How can a small protein grip a surface where greasy, polar and charged groups lie side by side? That is the problem posed by this site on a DUF928 domain-containing protein from Nostocales, built mostly of strands and loops. Covering its hydrocarbon also risks stripping water from polar neighbours, which then need new partners.

The target sequence is: MRSRLQKIQFTLAISWTFFNFQTLAAPPPLQKVGQAGNSFFVAPPPPPDIGEPGQRSQAGSRGCGTDMSKPVTLVSSKQLTALVPIYSGSQLVFGTTIAERPRFFFYVPYSSASTYGEFVLEEAQNQTIYKTLLTETPGVVNISLPSKAAPLEIGKQYRWYFNIYCKKDNQIIGNVEGYVKREQLNSNLKTQLEKATLSQRVTLYRTNGIWYEALNTASELRRTNSQDKSWAGLLQAVGLNDLVNEPKVDCCALENQ

The starting design is a 63-residue minibinder: MIKFTIPEKKMLRAEQRHLGYAGEDYIEALKNGTEEERKEAFKIFSNAAKNLIKFLEEKEAEA

Computed backbone of the complex, before any changes:
Amino acid sequence: MRSRLQKIQFTLAISWTFFNFQTLAAPPPLQKVGQAGNSFFVAPPPPPDIGEPGQRSQAGSRGCGTDMSKPVTLVSSKQLTALVPIYSGSQLVFGTTIAERPRFFFYVPYSSASTYGEFVLEEAQNQTIYKTLLTETPGVVNISLPSKAAPLEIGKQYRWYFNIYCKKDNQIIGNVEGYVKREQLNSNLKTQLEKATLSQRVTLYRTNGIWYEALNTASELRRTNSQDKSWAGLLQAVGLNDLVNEPKVDCCALENQ
Amino acid sequence: MIKFTIPEKKMLRAEQRHLGYAGEDYIEALKNGTEEERKEAFKIFSNAAKNLIKFLEEKEAEA
């Protein structure tokens, strides 16, 4: 046999055909998350230590009123909904981001005249609470962490809550919740994104399971190209067909409490 | 026995979180706030407590 160190390096090179599948081994199969069977968004496997199921949509609704038997706040038949994937087996409400401050999208069915919002971000047992005034609702709002807030950290998973309150008496009338994880942007994908158009970025994000940036980029495309189908395709892929045509409103800034 | 649906349990927890934050704000206003700030924080805290109690009373009435 040749020298052990030189033979080991040469053996690895000679067995390159044997290791070819190890360096180019297919990634784990991506799970589909769309309830309509659409594979337009290629969801990643859920994290192994997920916690409890989320609530993507409010079940039933309470209204604001002077009498709990006569609620008057709800002006839409659709429910408070987070625009995020849900995993059918676990009922996990979860998406990934590569951004420090991803944009969260919610359909809010309540009149902005009588309600306000609250976004809570939780890591371990530490919660940060943000208030927002709702404007132009009912509609799809979007929020992101303010620049003064600590950014999401790579590799960390956060629990988020989005709550709707009555202005009159601070009664909570809507609640949705889920998780977000910030993933590291790998160098190959980074290079592809640097060369990509907005349309190509949506494709890179959705095929790599990066929900928040796929949805946000689709939102930007729709504003500048009314015939772009990425927004509708993403919502259909995750079983939110009924929200595709809801208006996106210019709302909302978060304020640290 | 009172039974909460999964969404009702999550709503209850959201009410409890709101009450906790309102209480912390009231305590801060007692330490460092103006009289006006203290009164406003107490109103918010008191309303949060009343809303939680009302939620529980509505569930009791359904039993």

All structures and outcomes here are computed rather than measured, with each design scored at its predicted interface.

## Trial 1: position 11

What does M11Q do in the binder's first helix?

Predicted affinity falls. Glutamine has about the reach of methionine but ends in a polar amide. Neither the starting design nor this variant can be placed reliably on the target, so no particular contact accounts for the drop.

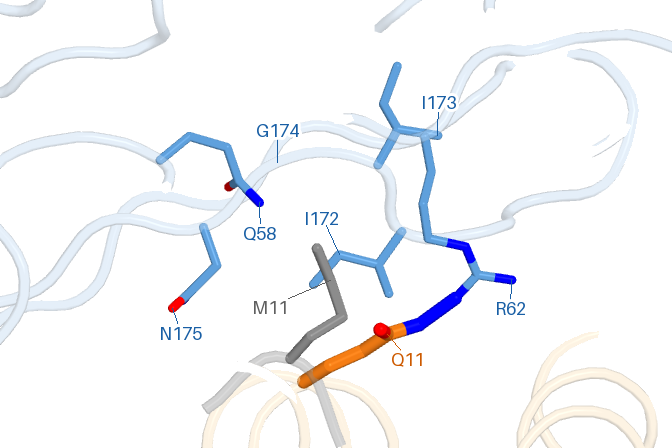
M11Q is shown with the old side chain in gray, the new one in orange, and target residues including Gln58, Ile172 and Ile173 in blue. Each close-up shows one of several predicted models, with close polar atoms joined by dashes; only those that persist from model to model count as bonds in the text.

## Trial 2: position 14

How does A14I, one turn along the same helix, compare with the start?

It is inferior by the score. A methyl group gives way to a bulky, branched side chain less suited to helices, though without a dependable binding pose the cause stays open.

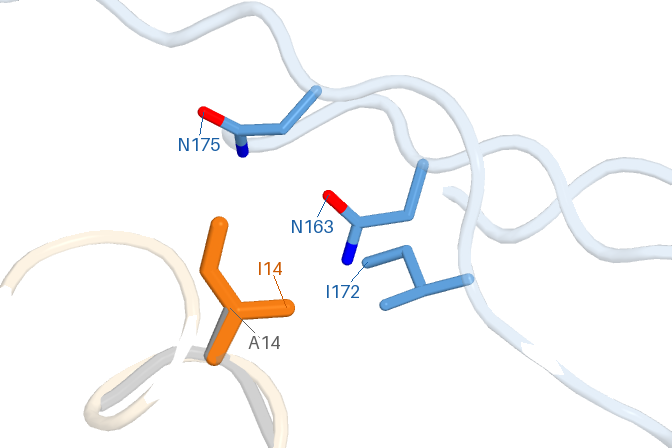
A14I appears beside target Asn163, Ile172 and Asn175, with the old binder laid onto the new pose.

## Trial 3: positions 11 and 18

What follows from M11G+H18L?

The pair is expected to reduce affinity. Glycine removes a side chain and can loosen the first helix, while leucine replaces a polar ring with hydrocarbon. The binder's placement remains uncertain, and the two effects cannot be separated.

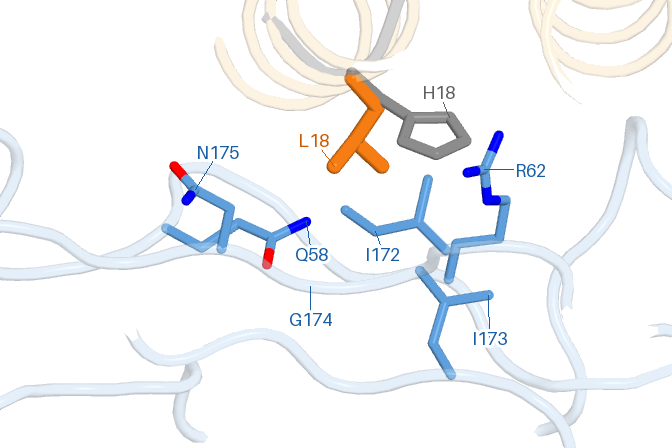
H18L is shown with target Gln58, Arg62 and Ile172 through Asn175, the old binder overlaid on the new pose.

## Trial 4: positions 10 and 14

How does isoleucine at position 14 fare as part of K10Q+A14I?

This variant is expected to be a weaker binder than the start. It also gives up the positive charge of binder Lys10, and no clear pose emerges. Both designs containing Ile14 lose ground, which hints that this residue is unwelcome.

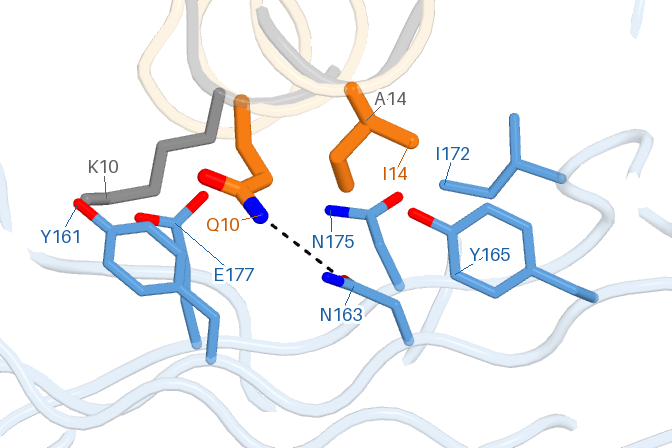
K10Q+A14I appears with target Tyr161, Tyr165, Asn175 and Glu177, the old binder laid onto the new pose.

## Trial 5: positions 18 and 25

What happens when H18F+D25L makes the first helix greasier?

Predicted affinity drops. A phenyl ring replaces histidine and leucine replaces an acid, yet the model still finds no settled placement. Extra hydrophobic surface is evidently not enough in itself.

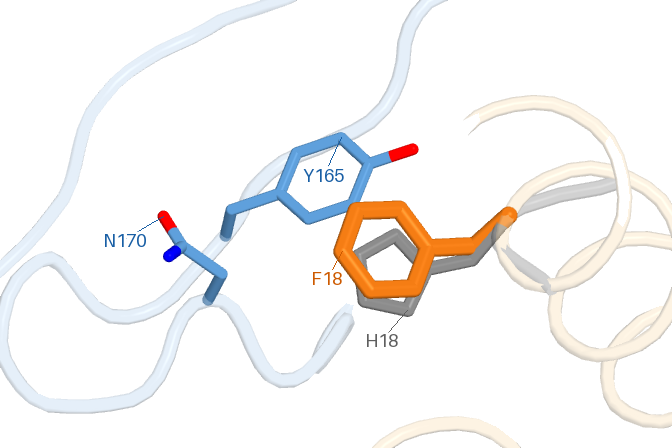
H18F is drawn with target Tyr165 and Asn170, the old binder superimposed on the new pose.

## Trial 6: position 10

What does reversing a charge with K10E do?

The edit is expected to reduce affinity. The site carries several acidic residues that could repel a glutamate, but that is conjecture while the binder's position is unresolved.

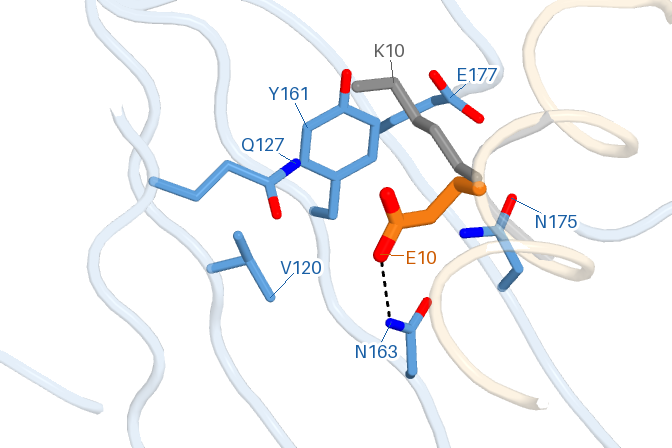
K10E is shown with target residues including Tyr161, Asn175 and Glu177, the old binder laid onto the new pose.

## Trial 7: positions 14 and 15

How does the design respond to the neighbouring rings of A14H+E15Y?

By the score, it is inferior to the start. Enlarging binder Ala14 again accompanies a loss, although replacing Glu15 may matter too. There are no trustworthy contacts to decide between them.

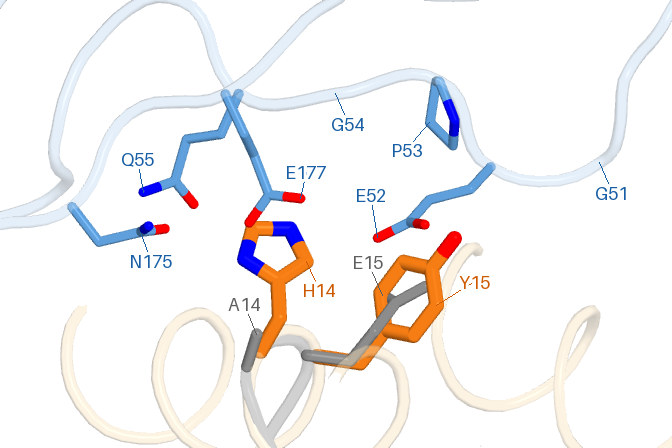
A14H+E15Y appears with target Gly51 through Gln55, Asn175 and Glu177, the old binder overlaid on the new pose.

## Trial 8: position 11

What about the conservative edit M11L?

A weaker binder is expected, and the start remains the best design so far. Leucine keeps the hydrophobic character of methionine in a shorter, branched form. Shape may therefore matter here, but the pose is too uncertain to show how.

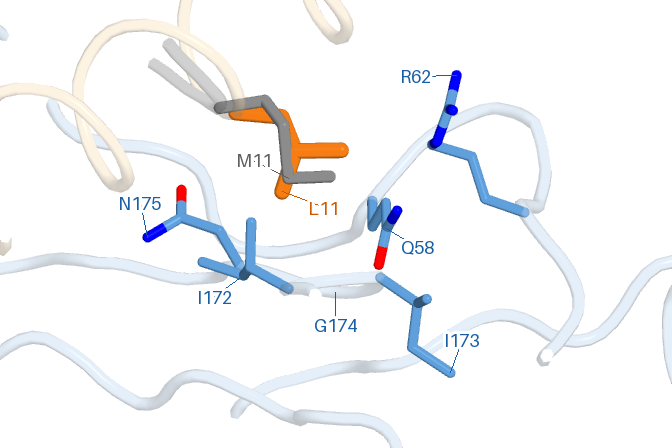
M11L is drawn with target Gln58, Arg62 and Ile172 through Asn175.

## Trial 9: positions 10 and 15

What comes of K10F+E15K in the first helix?

Predicted affinity rises sharply, and the binder now takes a well-defined pose. Its Phe10 rests against target Gly54, Gln55 and Glu177, while its Lys15 donates a hydrogen bond to the backbone of target Ile172.

Glycine leaves the target's backbone accessible, which plausibly suits a flat ring, and removing binder Glu15 may ease the approach to an acidic site. Neither edit is tested alone, so the gain belongs to the pair. Both are carried forward.

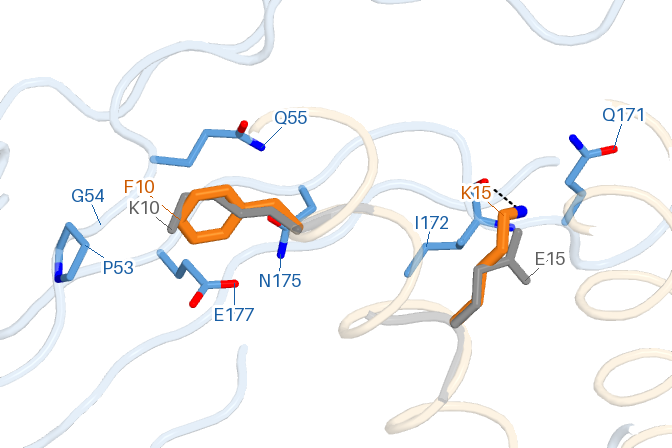
K10F+E15K is shown with target Gly54, Gln55, Ile172 and Glu177, the old binder laid onto the new pose.

## Trial 10: position 17

With that pair in place, what does R17Y do?

It is expected to reduce affinity greatly. In the best design so far, Arg17 on the first helix lies against target Tyr161 and forms a salt bridge with target Glu177. Tyrosine offers a flat surface but no positive charge, and the defined pose disappears. This suggests that the charge pairing helps anchor the helix.

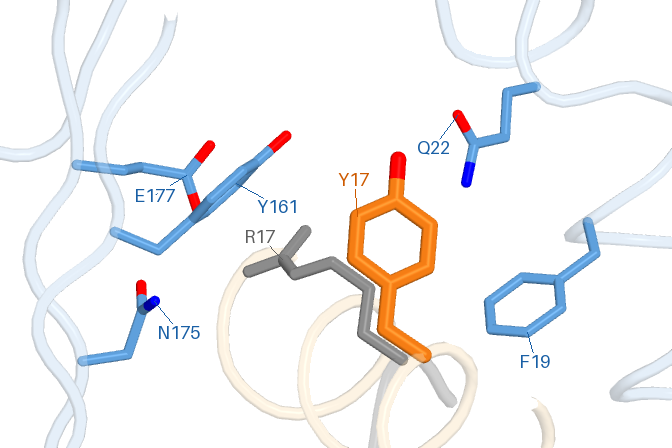
R17Y appears with target Tyr161, Asn175 and Glu177, the variant laid onto the earlier design's pose.

## Trial 11: position 18

How does H18T, at the next residue along, turn out?

It is superior by the score and is kept. Like the histidine before it, binder Thr18 both touches and hydrogen-bonds to target Tyr165. The pose shifts, however, and Asn47 on the binder's second helix comes to rest against target Asp169. The smaller side chain may preserve the polar link while letting the binder settle more snugly.

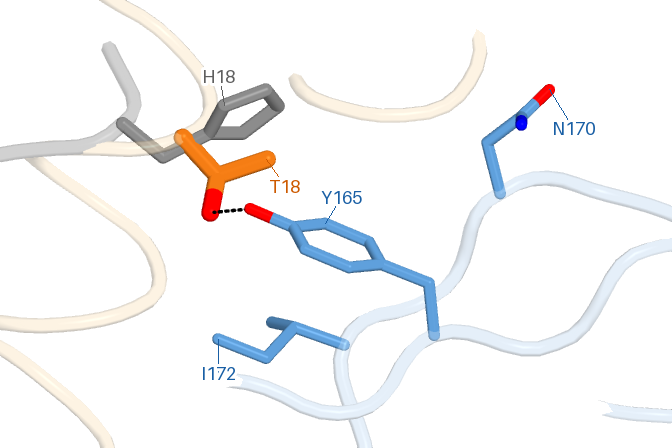
H18T is drawn with target Tyr165, Asn170 and Ile172.

## Trial 12: positions 32 and 51

What is the effect of N32S+N51F, in a loop and the second helix respectively?

Together they are expected to enhance affinity, and both join the best design so far. Binder position 32 makes no lasting contact with the target in either form. Binder Asn51 touches and hydrogen-bonds to target Gln171, whereas Phe51 gives up that bond and lies across both Asp169 and Gln171.

As the pose adjusts, binder Pro7 meets target Ala59, while packing is lost between binder Arg13 and target Phe19 and between binder Asn47 and target Asp169. A broad ring may be worth more than a hydrogen bond that water can replace, but the trial does not isolate it from the loop edit.

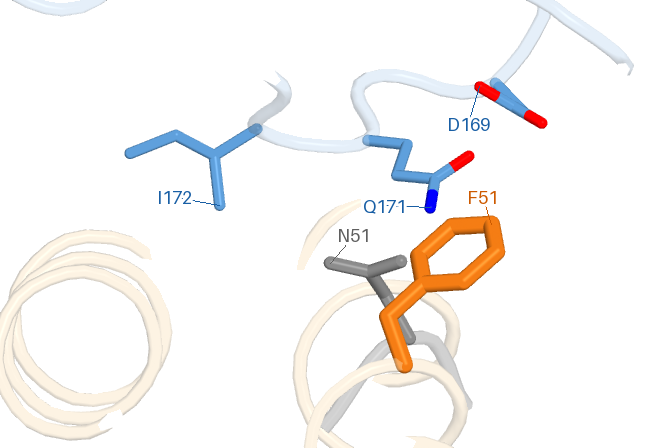
N51F is shown with target Asp169, Gln171 and Ile172.

## Trial 13: position 10

What happens when F10W enlarges the aromatic ring?

Predicted affinity falls steeply. Binder Trp10 touches the same target residues as Phe10, namely Gly54, Gln55 and Glu177, so the contact partners alone do not explain the loss. The pose does move, perhaps because the larger indole fits only by displacing the helix.

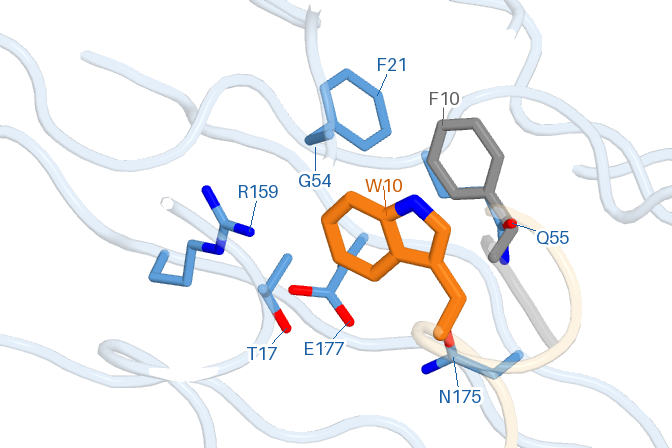
F10W appears with target residues including Gly54, Gln55, Arg159 and Glu177.

## Trial 14: position 11

How does M11Q behave now that the best design so far has a defined pose?

The variant is expected to be a much weaker binder. Binder Met11 sits against target Ile173, a natural match of hydrophobic side chains, and with glutamine the placement becomes unreliable. Burying an amide against hydrocarbon is a likely cost. The earlier loss with leucine, though in a different background, cautions that hydrophobicity may not be the whole requirement.

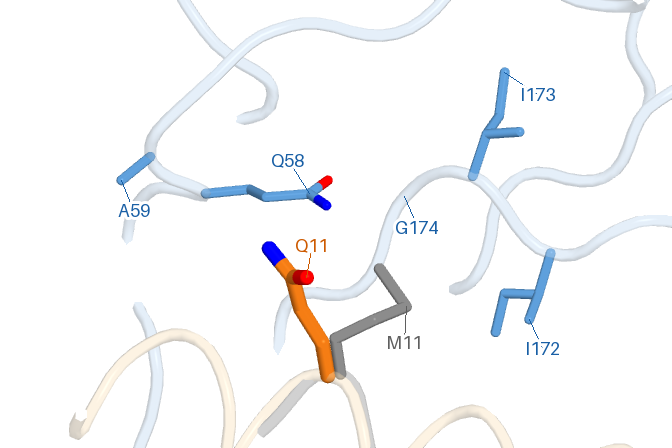
M11Q is drawn with target Gln58, Ala59 and Ile173, the variant overlaid on the earlier design's pose.

## Trial 15: positions 10 and 13

Where does F10E+R13A leave the design?

It is far inferior by the score and has no dependable pose. The Phe10 ring gives way to an acid that would lie near target Glu177. Binder Arg13, which leans on target Pro27 and forms a salt bridge with target Glu52, shrinks to a methyl group. Lost packing and poorer charge matching could both contribute, in unknown proportions.

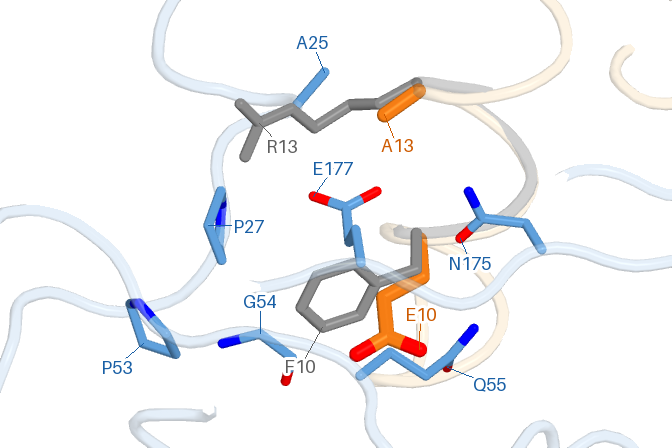
F10E+R13A is shown with target Pro27, Gly54, Gln55 and Glu177, the variant laid onto the earlier design's pose.

## Trial 16: positions 10 and 51

What results when F10T+F51Q puts a polar residue on each of the two helices?

Predicted affinity plunges, and the binder can no longer be placed with confidence. One edit removes the ring lying on target Gly54, Gln55 and Glu177, and the other removes the ring on target Asp169 and Gln171. Although those partners are largely polar, the two polar replacements together apparently cannot stand in for the rings. Which loss matters more is unresolved.

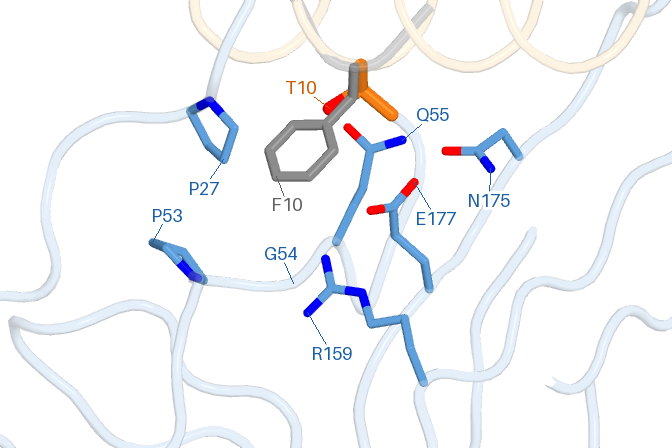
F10T appears with target Gly54, Gln55, Arg159 and Glu177, the variant superimposed on the earlier design's pose.

## Trial 17: position 58

What does E58I do near the end of the second helix?

Predicted affinity is essentially unchanged, and the edit is not kept. Glutamate and isoleucine alike only graze target Met68. A shift in pose brings binder Tyr21 against target Glu118 and binder Ile44 against target Asn170, but these added contacts yield no clear benefit.

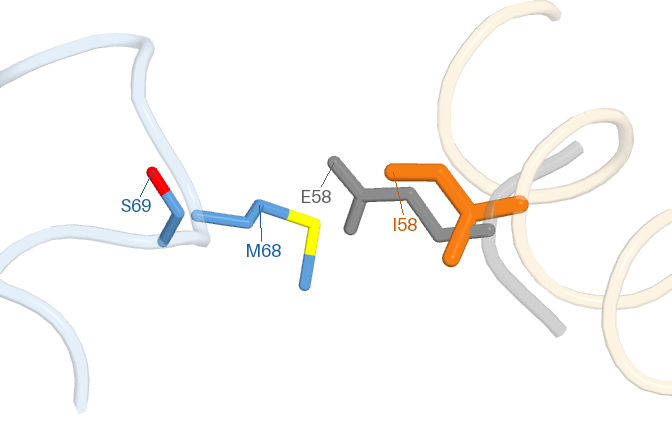
E58I is drawn with target Met68 and Ser69.

## What does this target want from a binder?

The best design overall comes from trial 12. It carries K10F+E15K+H18T+N32S+N51F, has a confidently predicted interface, and is expected to be a much stronger binder than the start.

Its sequence is: MIKFTIPEKFMLRAKQRTLGYAGEDYIEALKSGTEEERKEAFKIFSNAAKFLIKFLEEKEAEA

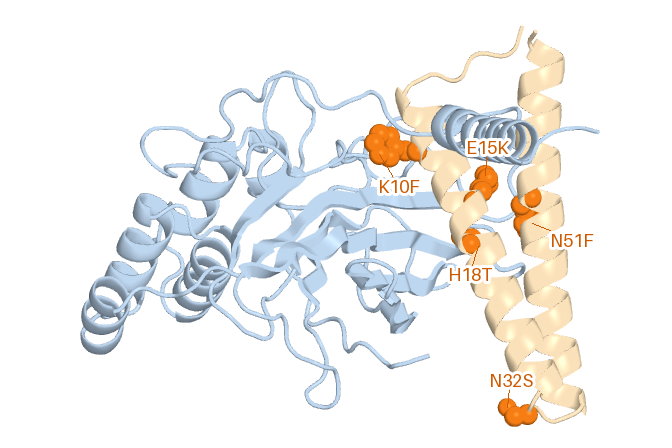
The whole final complex is shown with the target in pale blue, the binder in pale orange, and side chains that differ from the start as orange spheres.

The predictions favor a first helix that carries most of the interface, mixing fitted hydrophobic groups with positive charges. They favor phenylalanine at position 10 against target Gly54, Gln55 and Glu177, and methionine at 11 against target Ile173. Arginines at 13 and 17 pair with target Glu52 and Glu177, with the more direct evidence for Arg17. Small residues appear to suit positions 14 and 18, where alanine meets target Asn175 and threonine hydrogen-bonds to target Tyr165. Binder Lys15 arrives with the largest gain but is not among the final contacts, so its role is uncertain.

On either side, binder Ile6 and Pro7 touch target Pro28 and Ala59, and binder Tyr21 covers target Val120, Gln127 and Ile129, although no trial tests these positions. On the second helix, the favored design has Asn47 hydrogen-bonded to the backbone of target Asp169 and a phenyl ring at 51 across target Asp169 and Gln171.

The predictions argue against tryptophan or the tested polar residues at position 10, glutamine at 11, added bulk at 14 and removal of either interface arginine, with the caveat that several of these are tried only in pairs. They favor hydrophobic groups where size and location match the target, and show no clear reward for adding one at the fringe, at position 58.